User: What surface does this minibinder cover on its target, a resolvase/invertase-type recombinase catalytic domain-containing protein from Nocardia mangyaensis?

Target: MKPTAIGYLRSDISGTAQNWDEIRIRSLAKRYGYDLAKTIVCTPRTSDPITRLITTAHRTAAETVFTPHLAHLGTELPNALIRTCDVITVNDENTYARTYFVFASPTVIT

Starting binder: GKSDEELFKEFKKEAEKIKKEAKGKSPEELIREFKEAAEKYIKKMPDKQSKHRVARAARLSFEEAQ

Folding the sequences together gives this model.
Amino acid sequence: MKPTAIGYLRSDISGTAQNWDEIRIRSLAKRYGYDLAKTIVCTPRTSDPITRLITTAHRTAAETVFTPHLAHLGTELPNALIRTCDVITVNDENTYARTYFVFASPTVIT
Amino acid sequence: GKSDEELFKEFKKEAEKIKKEAKGKSPEELIREFKEAAEKYIKKMPDKQSKHRVARAARLSFEEAQ
């Protein structure tokens, strides 16, 4: 059985490339052997988008979040997210490995 | 040199050894051992998908050892 992933992007950051970003998320998730349950698209009107992302990851039992670039997640990689999921950035194909301990830095696999 | 598949199989053997010797070790010690083993093989791999595969296997091995 394939592990589950979800996609995440901010439409205001993707801009005109949003459809391309969604395609690339789906394509990379497939190549890495994940079942992509959905891609969450946030807008400037979305309240508390990181909480929405984490809640969705729990609901879908996702192990991994695919996003075009870390900027979609904010100024830093959120600690609450990386404690629950790997994060893969599609543009540069980097893995930010899930942490198990508070204040642990994620291992970055480039 | 060795293929990514051969390297992955070698990692899996080392991970099994860590699991067999896990009794009495703290979770922090086990995570460190699995991470160190994974990093050794990841360094030898040029392919990012293969690197991710090893990293994921290390996490699964840690979870199995709990």
């Amino acid at each position: 059985m394939k592990p589950t992933a979800i996609g995440y992007l901010r439409s205001d950051i993707s801009g005109t490339a949003q459809n391309w970003d969604e395609i690339r998320i789906r394509s990379l998730a497939k190549r890495y052997g994940y079942d992509l349950a959905k891609t969450i698209v946030c807008t400037p009107r979305t309240s508390d988008p990181i909480t929405r992302l984490i809640t969705t990851a729990h609901r879908t039992a996702a192990e991994t979040v695919f996003t075009p670039h870390l900027a979609h997640l904010g100024t830093e990689l959120p600690n609450a997210l990386i404690r629950t999921c790997d994060v893969i950035t599609v543009n540069d194909e980097n893995t930010y490995a899930r942490t198990y301990f508070v204040f642990a830095s994620p291992t970055v696999i480039t | 040199g060795k293929s990514d598949e051969e390297l992955f199989k070698e990692f899996k053997k080392e991970a099994e050894k860590i699991k067999k010797e896990a009794k009495g070790k703290s979770p922090e010690e086990l995570i460190r051992e699995f991470k160190e083993a994974a990093e050794k093989y990841i360094k030898k791999m040029p392919d990012k998908q293969s690197k991710h595969r090893v990293a994921r296997a290390a996490r699964l091995s840690f979870e199995e050892a709990q």

Model: The binder's third helix lies across target residues R31 and Y32 on a helix, D86 and I88 on a strand, and neighboring loops. Its second helix meets the target's tail, from Y100 to I109. All structures and binding changes here are computational predictions, not observations. Each candidate is compared with the template, the best design so far.

User: Binder F62, in helix 3, rests against target Y100. Is F62->M a stronger or weaker binder than the template?

Model: Weaker, by prediction. Methionine still reaches Y100, but a flexible chain probably suits that ring less well than another flat aromatic does.

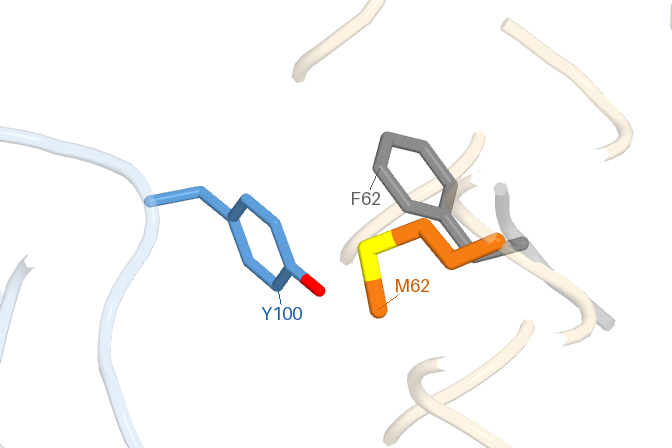
F62->M beside target Y100, with the old side chain gray, the new one orange and target residues blue. These views use one predicted model apiece and draw its polar contacts as dashes; the text counts only contacts that most of the models share.

User: Binder K48, in helix 3, hydrogen-bonds to target N94 and the D92 backbone, and touches E93 and T110. Is K48->L beneficial?

Model: No, it is predicted to be very detrimental, and the model cannot place the binder reliably. Leucine lacks a charge and a hydrogen-bonding tip, which likely matter in this acidic, polar patch.

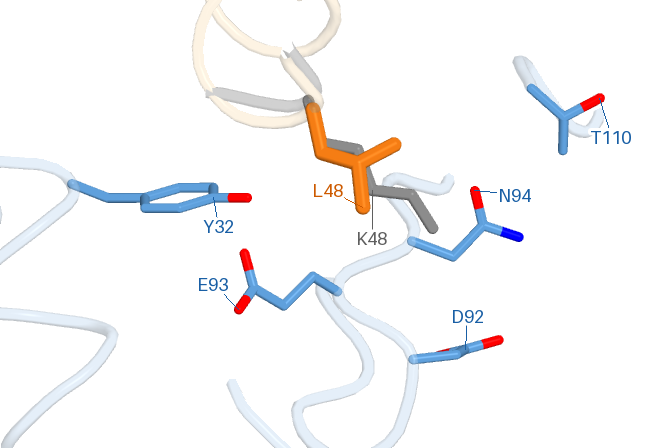
K48->L with target Y32, D92, E93, N94 and T110.

User: Binder R56, also in helix 3, lies against target P3 and forms a salt bridge with target E63. Does R56->H make the binder stick better?

Model: No, predicted binding is much worse, with no dependable arrangement of the complex. Histidine is shorter and mostly neutral, so it probably cannot maintain the salt bridge.

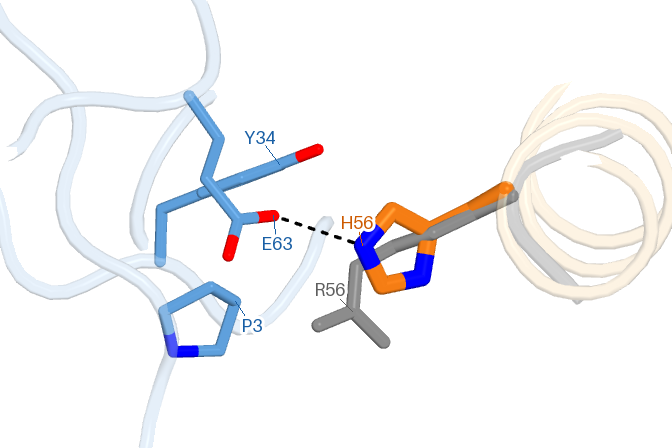
R56->H with target P3, Y34 and E63.

User: Binder K51, in helix 3, touches target I109 and hydrogen-bonds to the T110 backbone. Where does K51->L land relative to the template?

Model: Below it in the predictions. Leucine only grazes those residues, and helix 2 loses its contacts with target T107 and I109 while gaining others at V102 and F103. The lysine may help hold the end of the target's tail in position.

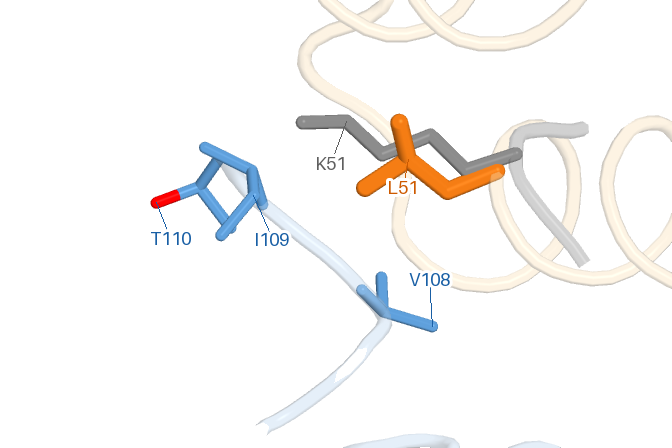
K51->L with target V108, I109 and T110.

User: Consider R53->H, in helix 3, where the binder's arginine has no consistent target contact. Does it raise, lower or preserve binding?

Model: It raises predicted binding, so this candidate becomes the template. H53 hydrogen-bonds to the backbone of target Y32, and binder H52 gains packing against target D86 and T95, although binder K48 loses its bond to N94. The compact ring probably puts a polar group where the long arginine could not settle.

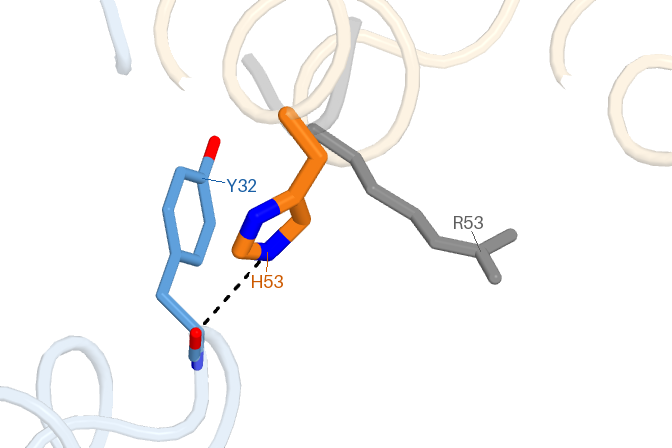
R53->H beside target Y32.

User: Binder I42, in helix 2, sits against target I109. Is I42->P stronger or weaker?

Model: It is computed to be far weaker, and the binding mode becomes uncertain. Proline lacks the backbone NH that a helix uses, so it may distort helix 2 as well as give up the hydrophobic contact.

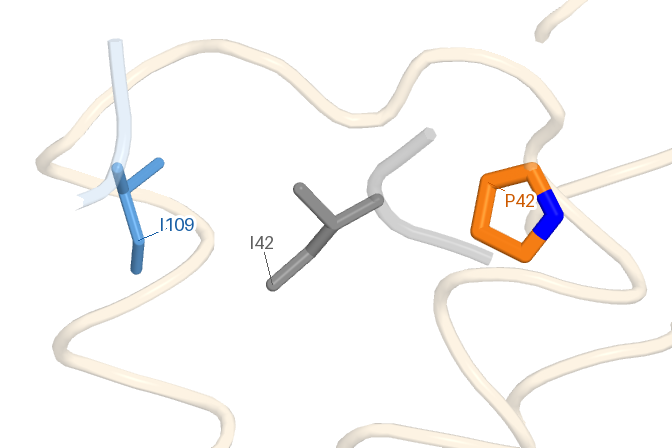
I42->P, overlaid on the earlier design's pose, beside target I109.

User: Binder Q49, in helix 3, touches target R31 and Y32 and hydrogen-bonds to the side chain and backbone of R31. Can Q49->H be regarded as beneficial?

Model: No, the model finds it strongly detrimental. Histidine keeps contact with Y32 but loses the bonds to R31, perhaps because its rigid ring cannot point a polar group the same way.

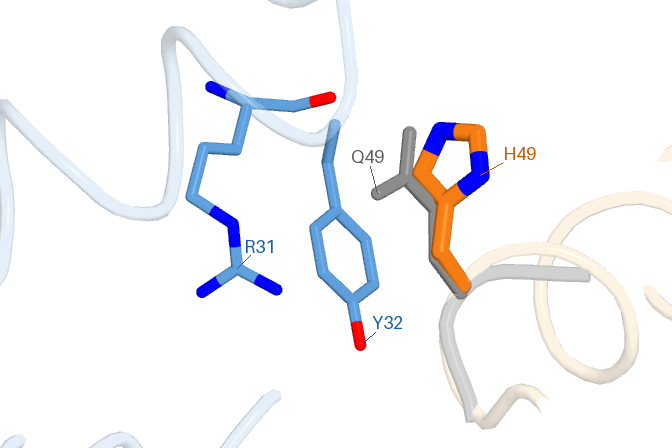
Q49->H with target R31 and Y32.

User: Does Q49->N, replacing the same glutamine next to R31 and Y32, improve binding?

Model: No, predicted binding stays roughly where it is, and the template keeps Q49. Asparagine retains the bond to the R31 backbone and the Y32 contact, and adds a bond to Y32 through its own backbone. Taken with histidine, this suggests that an amide reaching the R31 backbone matters more than its exact length.

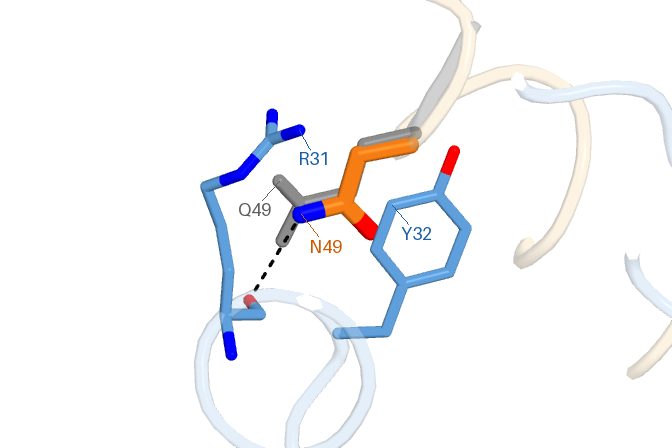
Q49->N with target R31 and Y32.

User: Binder R59, in helix 3, now forms a salt bridge with target E63, touches Y100 and sits near the likewise positive R98. Where does R59->K land?

Model: Below the template, as modelled. Lysine pairs with target D86 instead and touches R98 and Y100, while binder H52 loses packing against D86 and T95. Keeping the charge is apparently not enough, and arginine's flat end may fit these neighbors better.

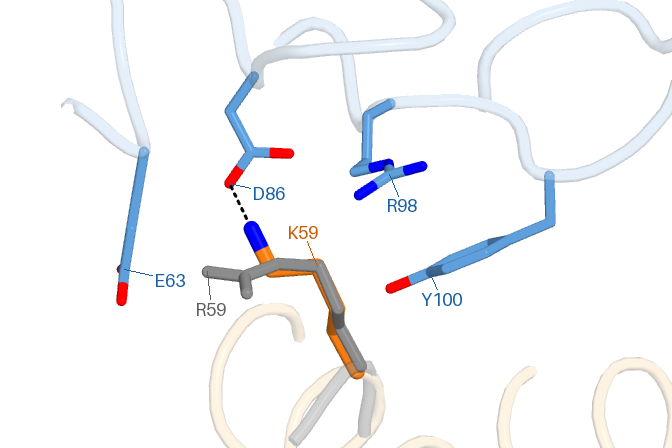
R59->K with target E63, D86, R98 and Y100.

User: Consider R56->K, at the binder arginine that meets target P3 and E63. Does it raise, lower or preserve binding?

Model: It lowers predicted binding sharply, leaving no trustworthy docking. Since lysine is also positive, the site probably depends on arginine's reach and broad hydrogen-bonding group.

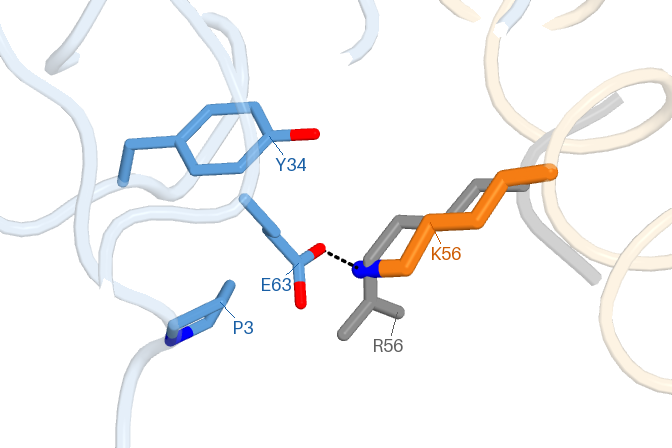
R56->K with target P3, Y34 and E63.

User: Binder K48 still bonds to the target's D92 backbone and touches E93 and T110. Is K48->H stronger or weaker?

Model: Much weaker, according to the model. Histidine touches E93 and bonds to its backbone, but loses D92 and T110. Polarity alone seems a poor substitute for lysine's length and charge.

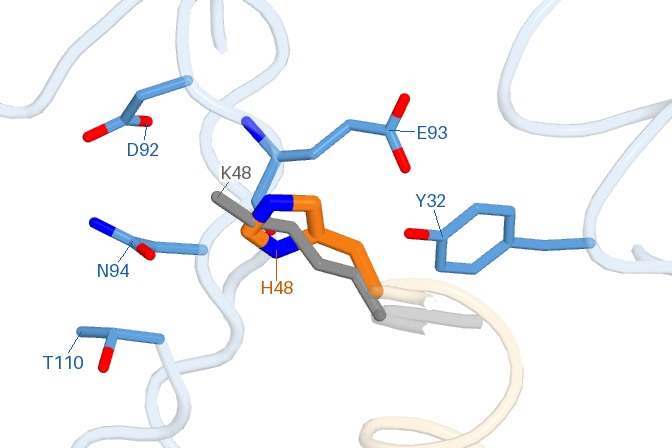
K48->H with target Y32, D92, E93, N94 and T110.

User: Is K48->I beneficial at that same spot by target D92, E93 and T110?

Model: No, it is expected to be highly detrimental, and no convincing complex emerges. Like leucine, isoleucine offers only hydrocarbon to a site that appears to want a long, positive donor.

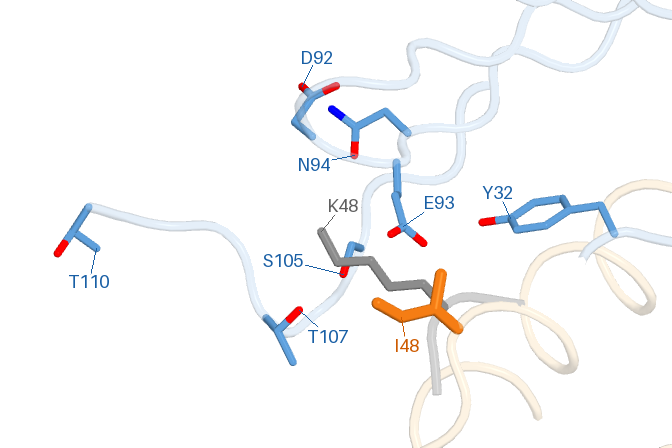
K48->I with target Y32, D92, E93, N94, S105, T107 and T110.

User: Binder I31, in helix 2, nestles against target Y100 and F101. Does I31->G make the binder stick better?

Model: Yes, it improves predicted binding and joins H53 in the template. Glycine hardly contacts either ring, but binder R59 gains packing against target R98 and a hydrogen bond from its backbone to Y100. Glycine usually costs helix stability and packing, so the gain may come from giving the target's loop room to settle against helix 3.

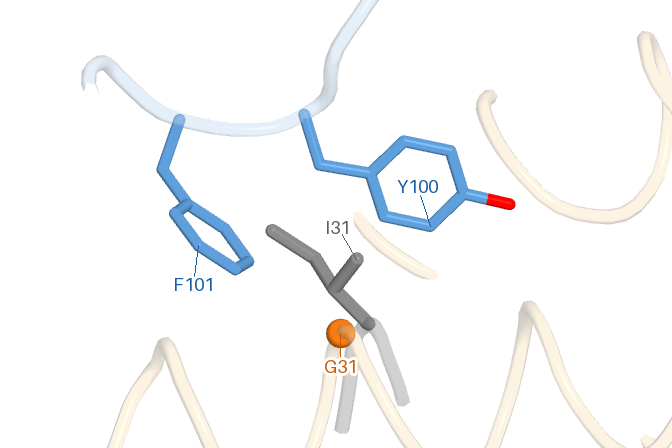
I31->G with target Y100 and F101.

User: Binder R59 now touches target R98 and Y100, bonds to Y100 through its backbone and keeps its salt bridge with target E63. Where does R59->F land?

Model: Above the template in the predictions, so it is carried forward. Phenylalanine gives up the salt bridge but keeps the packing and the backbone bond, while binder K35 and K51 regain bonds to target T107 and T110. A flat, neutral ring probably fits against R98 and Y100 without charge repulsion. Lysine, tried before I31->G, is neither flat nor neutral.

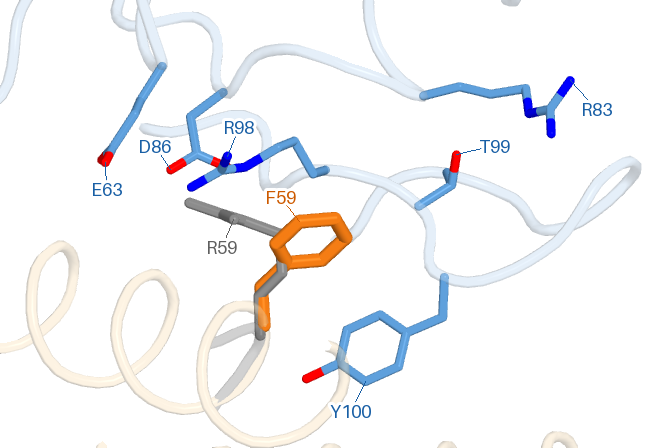
R59->F with target E63, R83, D86, R98, T99 and Y100.

User: Consider I42->P on this updated template, again replacing the binder isoleucine that meets target I109. What happens to binding?

Model: The prediction drops steeply again, with no reliable placement of the binder. The mutations added since apparently cannot offset the likely disruption of helix 2.

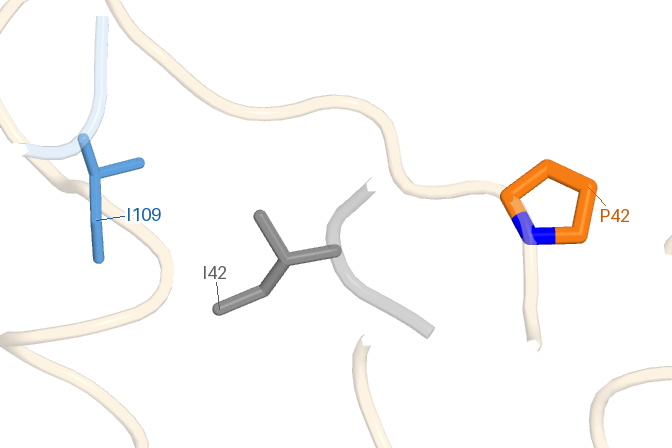
I42->P, superimposed on the earlier design's pose, next to target I109.

User: Binder R56 keeps its contacts with target P3 and E63, and now lies near the positive R98. Is R56->N stronger or weaker?

Model: Far weaker, by computation. Asparagine only skims target E63, D86 and R98, and the bonds from binder K35 to T107 and F59 to Y100 disappear. Any relief from repulsion seems outweighed by losing arginine's reach and salt bridge.

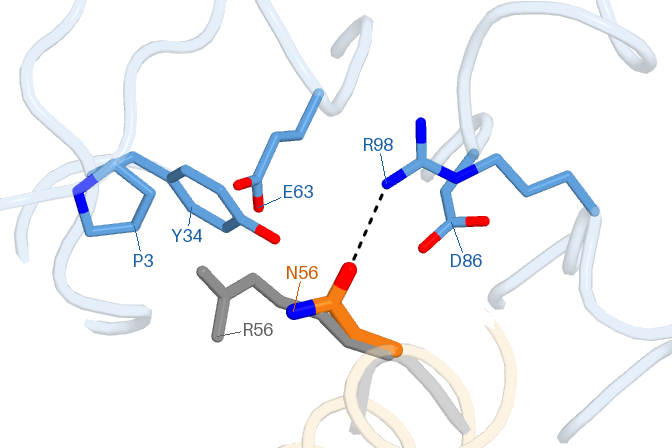
R56->N with target P3, Y34, E63, D86 and R98.

User: Binder E39, in helix 2, only brushes target T107. Can E39->Q be regarded as beneficial?

Model: No, it is predicted to be inconsequential, and the template keeps E39. Glutamine makes equally faint contact, so the charge here probably matters little.

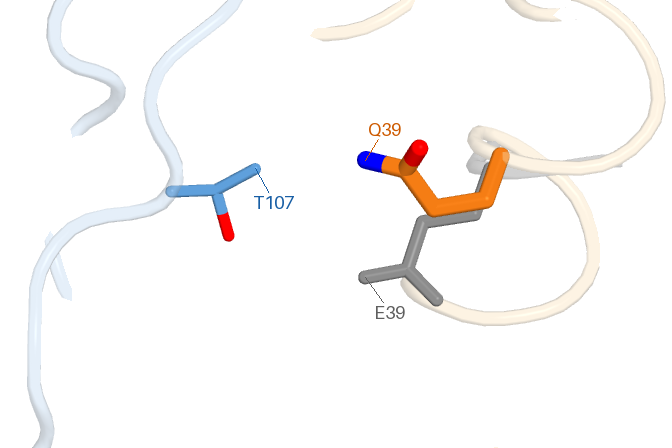
E39->Q beside target T107.

User: Which design is best overall?

Model: The one carrying I31->G/R53->H/R59->F. It is predicted to bind far better than the starting design, with a confidently modelled interface.

Its sequence: GKSDEELFKEFKKEAEKIKKEAKGKSPEELGREFKEAAEKYIKKMPDKQSKHHVARAAFLSFEEAQ

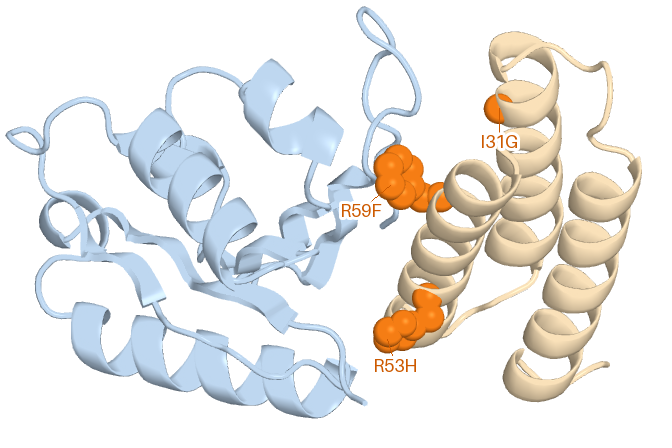
The final complex, with the target pale blue, the binder pale orange and side chains that differ from the start as orange spheres.

User: What does this target want from a binder?

Model: The predictions favor a third helix with specific polar anchors. These are lysine at binder position 48 for the target's D92 and E93 loop, an amide at 49 for the R31 backbone, histidine at 53 for the Y32 backbone, and arginine at 56 for target E63. Binder H52 sits centrally among target Y32, Y34, D86, I88 and T95, though no candidate tests it.

Along the target's tail, they favor aromatic rings at binder positions 59 and 62 around Y100, with glycine rather than isoleucine at 31 to leave room nearby. Binder I42 and K51 hold target I109 and T110, while position 39 accepts either glutamate or glutamine.

They argue against proline at 42, aliphatic residues at 48 or 51, histidine at 48 or 49, methionine at 62, and shorter polar residues at 56. Even lysine in place of arginine, at 56 or 59, is predicted to weaken binding, so shape appears to count as well as charge.